# Nanobody design against a Serratia contact-dependent growth inhibition immunity protein

Target, the Serratia immunity protein: MMQEYPLLDNLMGGYFNQDADLISGSTELEGMIDYYLQGASENLLWGLLEEMNNFQIAHAADLDVAFAERYPSESDVSPVKEFLDIFRQRIKAKLA

Starting nanobody, numbered sequentially along the chain: EVQLVESGGGLVQAGGSLRLSCVASGIIKGSHMLAWYRQPPGNERDWVATIGRDRINYADSVKGRFTVSRDNAKNTLYLQMNSLEPEDTATYYCWDYINEIWGQGTLVTVSS

Modelled complex:
Amino acid sequence: MMQEYPLLDNLMGGYFNQDADLISGSTELEGMIDYYLQGASENLLWGLLEEMNNFQIAHAADLDVAFAERYPSESDVSPVKEFLDIFRQRIKAKLA
Amino acid sequence: EVQLVESGGGLVQAGGSLRLSCVASGIIKGSHMLAWYRQPPGNERDWVATIGRDRINYADSVKGRFTVSRDNAKNTLYLQMNSLEPEDTATYYCWDYINEIWGQGTLVTVSS
């Protein structure tokens, strides 16, 4: 079943696109993530945890392919598992 | 370490009801977001419902029939399943988004 991922879509389209380094002021993944987190509410971050987990479970066998198909014009963040793991860990640290 | 244990599964006829429980063996903060997933026989795990402090979401297939709730004093997550259909047959798992842990699962079989 195709699920909607509005928060993940906004994250990738708005912050992890071809201008990600310019938007964040950083060329490092963690800096890009931290820039996003500065403006995110707790409720948004809980929703993002839900969406990232659901996407990863739904596409466990083909995660990189499925992610690239959904976000073909955005930053290449492969391996997607590492990207999501790092992102979730920083979200969880902020929610703690 | 936190462990999650599901219970309450069983055999029920279509149209029936079951209440599942998920008990944590450690402290889960009331702010944690928790979820139910299910794995139908021969299929992948599907999301069912999520509950957080200010958030409750359901998969479309269970909306109106299933209710998720929690009792923080007992470290217990519940899933009330009403109007059960054969398509609800699955092993049901609880999930903690913060600790990233699954329970062992409890089997629900809905006969027609």

All structures and binding effects described here were inferred by computation, not measured.

## 1. Arg55Tyr

Arg55, in the nanobody's CDR2, formed a salt bridge with target Glu50. Replacing it with tyrosine was predicted to stabilize the complex. Tyr55 hydrogen-bonded to Glu50 and lay against target Asn43, Trp46, Gly47 and Glu50. The ring probably gained by covering more of this helical surface while keeping a polar link to the acid. This variant became the parent sequence, the basis for subsequent substitutions.

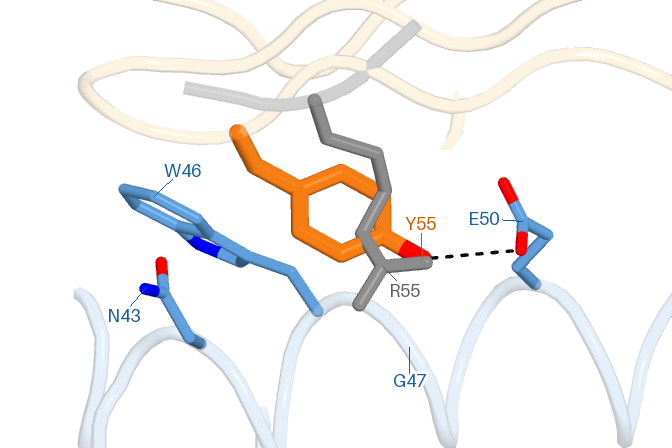
Arg55Tyr beside target Asn43, Trp46, Gly47 and Glu50, with the old side chain gray, the new one orange and target residues blue. Here and below, any dashes link polar atoms that lie close in one sampled model; some don't hold up in repeat predictions, and the text doesn't count them.

## 2. Asp54Ser, Tyr55Phe and Tyr97Phe

In CDR2, Asp54 grazed target Asn43 and Tyr55 made its new contacts, while Tyr97 in CDR3 rested on target Leu49, Glu50 and Asn53. The modelled variant was seemingly a much weaker binder than the parent sequence, with no reliable placement on the target. Phe55 could not hydrogen-bond to Glu50, which may have contributed, but the three effects could not be separated.

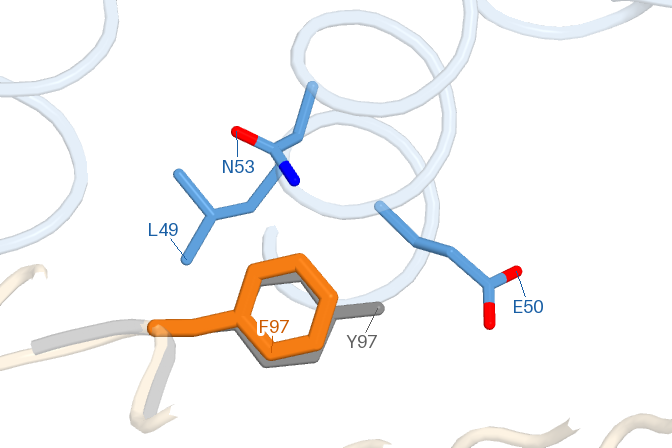
Tyr97Phe with target Leu49, Glu50 and Asn53.

## 3. Glu100Gln

Glu100 in CDR3 formed salt bridges with target Arg88 and Lys92. With glutamine there, predicted binding deteriorated sharply, and no dependable complex emerged. Glutamine is similar in size but neutral, so the negative charge was probably what this basic patch required.

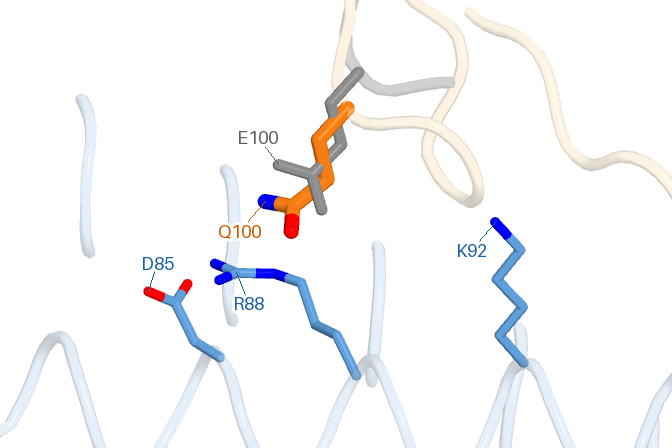
Glu100Gln with target Asp85, Arg88 and Lys92.

## 4. Asp54Ser, Tyr55Phe and Glu100Asp

These substitutions altered the nanobody's light touch on target Asn43, its hydrogen bond from Tyr55 to target Glu50, and its salt bridges to target Arg88 and Lys92. Together they were predicted to destabilize the complex severely, leaving its geometry uncertain. Aspartate keeps the charge with less reach, but the CDR2 pair, shared with trial 2, could also have caused the loss.

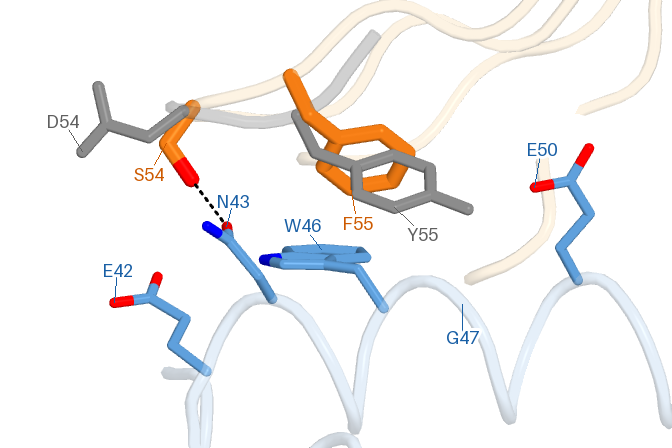
Tyr55Phe and Asp54Ser with target Glu42, Asn43, Trp46, Gly47 and Glu50.

## 5. Gly30Ser

Gly30 in CDR1 had no consistent contact with the target. In the model, the serine variant seemed about the same as a binder, and the parent sequence was kept. Ser30 also stayed clear of the target, which probably explained the tolerance. A backbone hydrogen bond appeared between nanobody Tyr97 and target Lys92, without evident benefit.

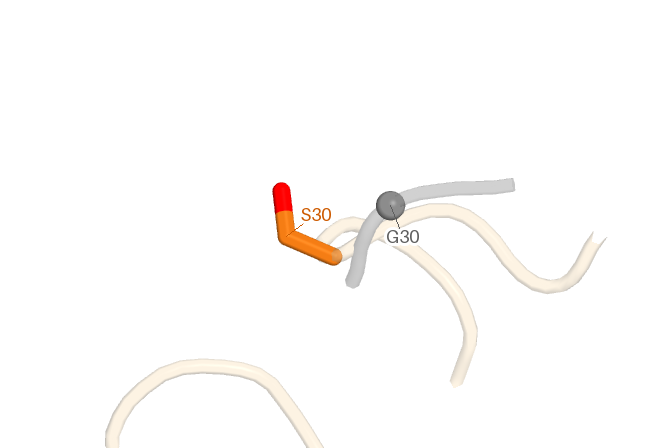
Gly30Ser, with no target residue near enough to draw.

## 6. Tyr97Met

The nanobody's Tyr97 lay across target Leu49, Glu50 and Asn53. With methionine, computed binding deteriorated relative to the parent sequence. Met97 retained Leu49 and Glu50 but lost Asn53, and nanobody Glu100 lost its salt bridge to target Arg88. A slim, flexible chain may have supported CDR3 less well than the ring.

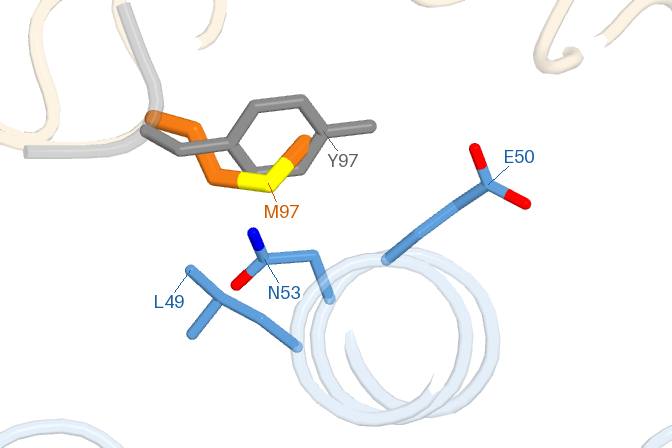
Tyr97Met with target Leu49, Glu50 and Asn53.

## 7. His32Asn, Asn57Arg and Ile98Met

His32 in CDR1 had no regular target contact, and Asn57 in CDR2 hydrogen-bonded to target Glu50. Ile98 in CDR3 leaned on target Lys92 and bonded to it through the backbone. The three substitutions were predicted to stabilize the complex, and all entered the parent sequence.

Arg57 packed against Glu50 and formed a salt bridge with it. Met98 kept both Lys92 interactions and also reached target Trp46. Asn32 made no lasting contact, and nanobody Tyr97 lost touch with target Asn53. The charge pair and the longer hydrophobic chain were both plausible gains, though neither was tested alone.

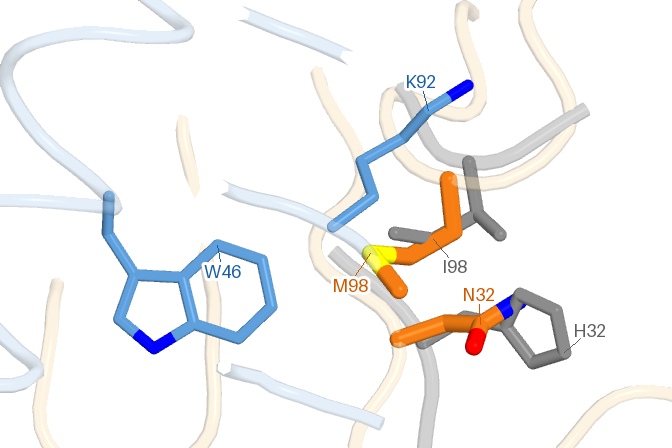
Ile98Met and His32Asn with target Trp46 and Lys92.

## 8. Tyr97Trp

The nanobody's Tyr97 now sat against target Leu49 and Glu50. The tryptophan variant was, by prediction, a far weaker binder and could not be placed with confidence. The larger indole may not have fitted. Together with the methionine result, this suggested that the site needed a particular shape as well as hydrophobicity.

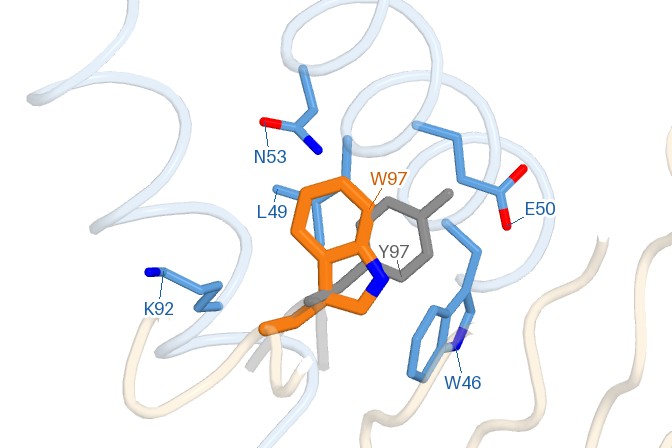
Tyr97Trp with target Trp46, Leu49, Glu50, Asn53 and Lys92.

## 9. Asp54Gln

The nanobody's Asp54 only brushed target Asn43. With glutamine, predicted binding fell far below that of the parent sequence. Gln54 brushed Asn43 just as lightly, so the contacts did not explain the loss. Aspartate may have helped to shape the CDR2 turn.

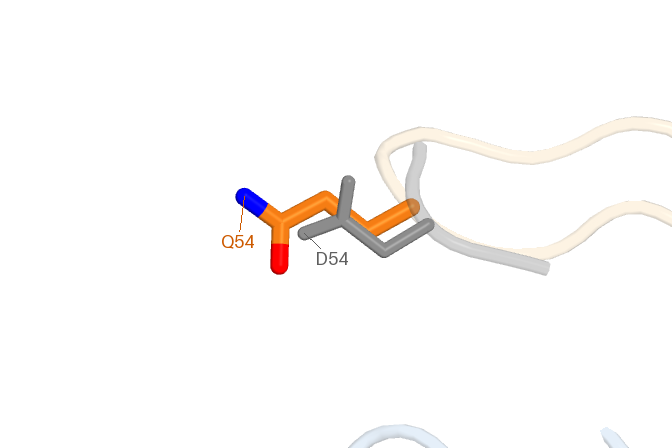
Asp54Gln, with no target residue within drawing range.

## 10. Met33Tyr, Asp54Ser and Tyr55Phe

Met33 in CDR1 touched target Trp46, and Asp54 skimmed target Asn43. Tyr55 covered target Trp46, Gly47 and Glu50, hydrogen-bonding to the last. The combination was computed to destabilize the complex greatly and gave no trustworthy arrangement. Tyr33 may have crowded Trp46, but every variant carrying Asp54Ser with Tyr55Phe had fared this badly, so the cause remained open.

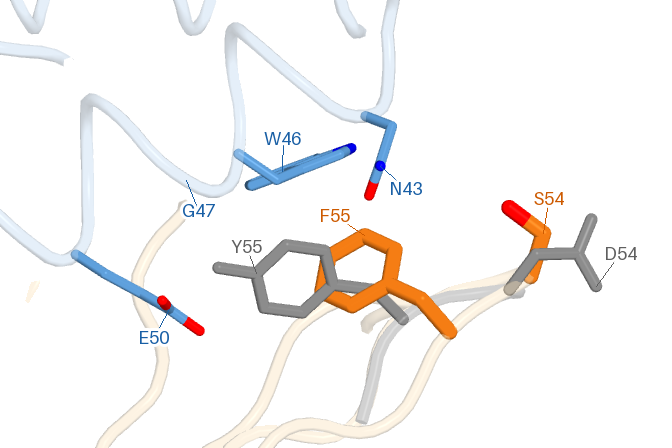
Tyr55Phe and Asp54Ser with target Asn43, Trp46, Gly47 and Glu50.

## 11. Tyr55Trp

The nanobody's Tyr55 supplied a ring against target Trp46, Gly47 and Glu50, plus a hydrogen bond to Glu50. The modelled tryptophan variant appeared to be a much weaker binder. Trp55 touched only Trp46, and the hydrogen bond was gone. The wider ring probably could not settle as closely against the helix.

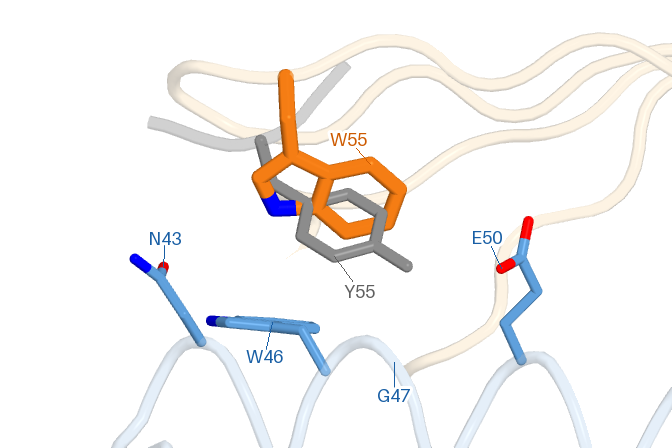
Tyr55Trp with target Asn43, Trp46, Gly47 and Glu50.

## 12. Met33Ala

The nanobody's Met33 packed against target Trp46. With alanine, predicted binding improved, and the variant became the parent sequence. Ala33 still touched Trp46, while nanobody Tyr97 gained contact with that residue and Tyr55 regained target Asn43. Nanobody Arg57 lost its packing on target Glu50 but kept the salt bridge. The smaller side chain may have let its neighbors close around Trp46.

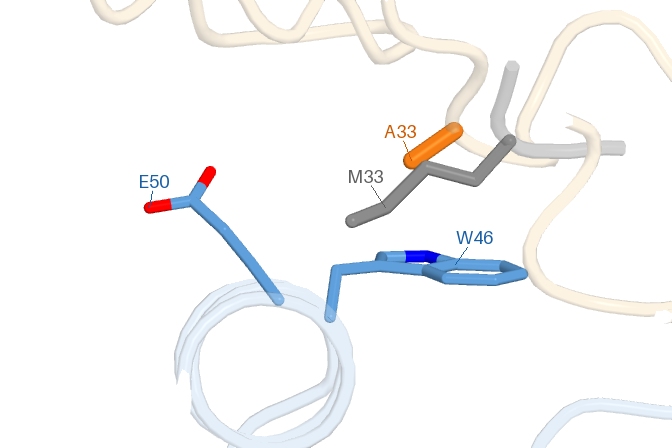
Met33Ala with target Trp46 and Glu50.

## 13. Ser31His, Thr50Leu and Asp54Leu

On the nanobody, Ser31 and Asp54 made marginal contact with target Trp46 and Asn43, respectively, and Thr50 hydrogen-bonded to target Glu50. The substitutions were predicted to destabilize the complex strongly, and no credible binding mode was found. Leu50 offered the acid no hydrogen bond, a possible cost, although position 54 had already proved sensitive alone.

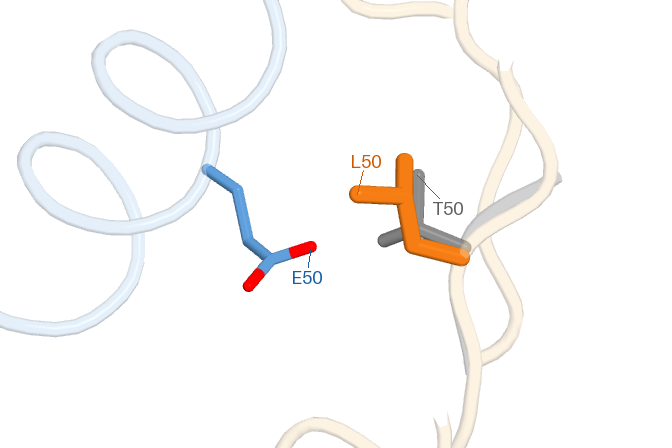
Thr50Leu with target Glu50, the variant overlaid on the earlier design's pose.

## 14. Gly30Pro

The nanobody's Gly30 still lacked a stable target contact. The proline variant seemed no different as a binder in the model, so the parent sequence stood. Pro30 likewise stayed off the target. Tolerance of both serine and rigid proline suggested that glycine's flexibility was not needed here.

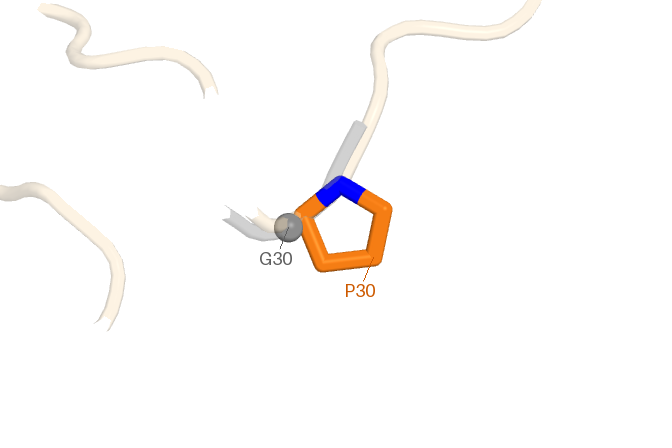
Gly30Pro, with no target residue close enough to show.

## 15. Tyr97Arg, Met98Trp and Glu100Gln

In CDR3, Tyr97 contacted target Trp46, Leu49 and Glu50. Met98 lay against target Trp46, Lys92, Leu95 and Ala96, with a backbone hydrogen bond to Lys92, and Glu100 paired with target Arg88 and Lys92. Computed binding deteriorated drastically, without a well-defined complex. Glu100Gln alone had done comparable damage in trial 3, so little could be concluded about Arg97 or Trp98.

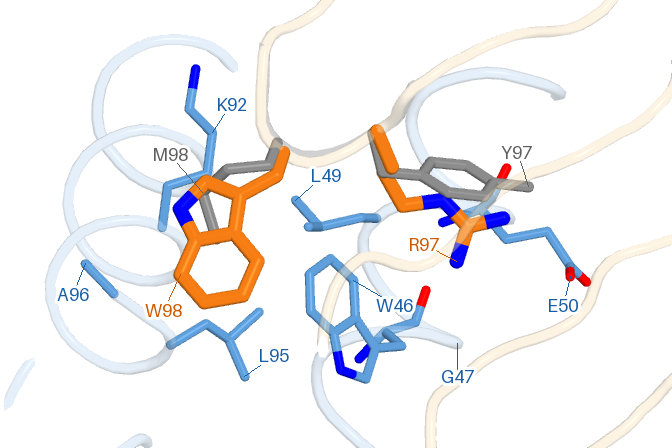
Tyr97Arg and Met98Trp, overlaid on the earlier design's pose, with target residues including Trp46, Leu49, Glu50, Lys92 and Leu95.

## 16. Tyr55Arg

The nanobody's Tyr55 by now rested on target Asn43 and Trp46. Restoring the original arginine was predicted to destabilize the complex heavily, and the nanobody's position became uncertain. This agreed in direction with trial 1. With Arg57 already pairing with target Glu50, a second nearby cation may have offered little in exchange for the ring.

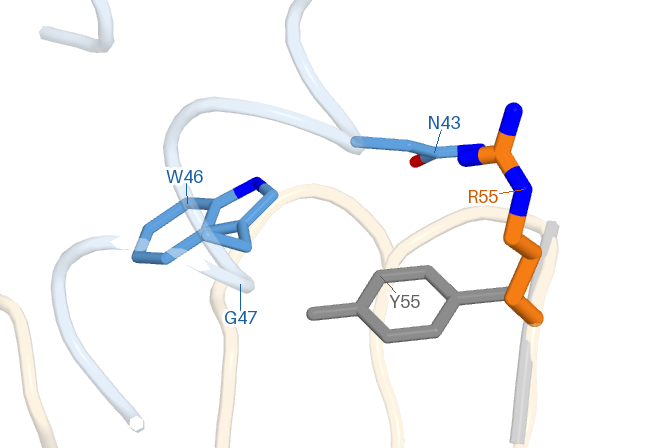
Tyr55Arg, overlaid on the earlier design's pose, with target Asn43, Trp46 and Gly47.

## 17. Trp95Thr

Trp95, at the base of CDR3, packed against target Asn53. The modelled threonine variant was seemingly a far weaker binder and was not kept. Thr95 made no persistent contact, and the nanobody shifted on the target. Its Tyr97 lost target Trp46 and Leu49, and its Glu100 lost target Arg88. The indole probably braced CDR3 in addition to touching Asn53.

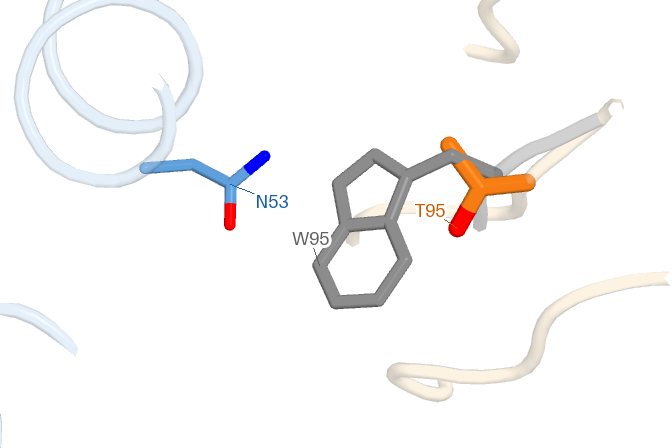
Trp95Thr with target Asn53.

## Resulting design

The best design came from trial 12 and carried His32Asn, Met33Ala, Arg55Tyr, Asn57Arg and Ile98Met. It was predicted to bind far better than the starting nanobody, with a confidently modelled interface.

Final sequence: EVQLVESGGGLVQAGGSLRLSCVASGIIKGSNALAWYRQPPGNERDWVATIGRDYIRYADSVKGRFTVSRDNAKNTLYLQMNSLEPEDTATYYCWDYMNEIWGQGTLVTVSS

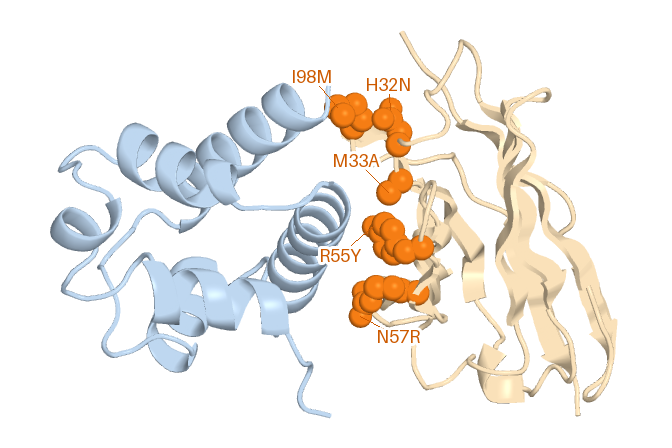
The final complex, with the target pale blue, the nanobody pale orange and side chains that differ from the start as orange spheres.

## What the predictions favored for this target

The predictions favored close packing around target Trp46, supplied by nanobody Asn32, Ala33, Tyr55, Tyr97 and Met98. Size mattered: alanine did better than methionine at 33, while tyrosine did better than arginine or tryptophan at 55, and better than methionine or tryptophan at 97. Flexible, hydrophobic Met98 also reached target Lys92, Leu95 and Ala96, though its benefit was never isolated.

The target's charged residues were best met by complementary partners. Target Arg88 and Lys92 called for a negative charge at nanobody position 100, provided by glutamate. Target Glu50 took a hydrogen bond from nanobody Thr50 and a salt bridge from Arg57, neither of which was varied alone.

Bulky Trp95 was favored against target Asn53. The framework aromatics Tyr37, Trp47 and Trp102 covered target Glu50, Asn53, Asn54 and Ile57 between them, but went untested.

Nanobody position 30 tolerated change without gain. The predictions argued against neutralizing Glu100, shrinking Trp95, enlarging either key tyrosine to tryptophan, or replacing Asp54, for which glutamine was costly despite minimal target contact.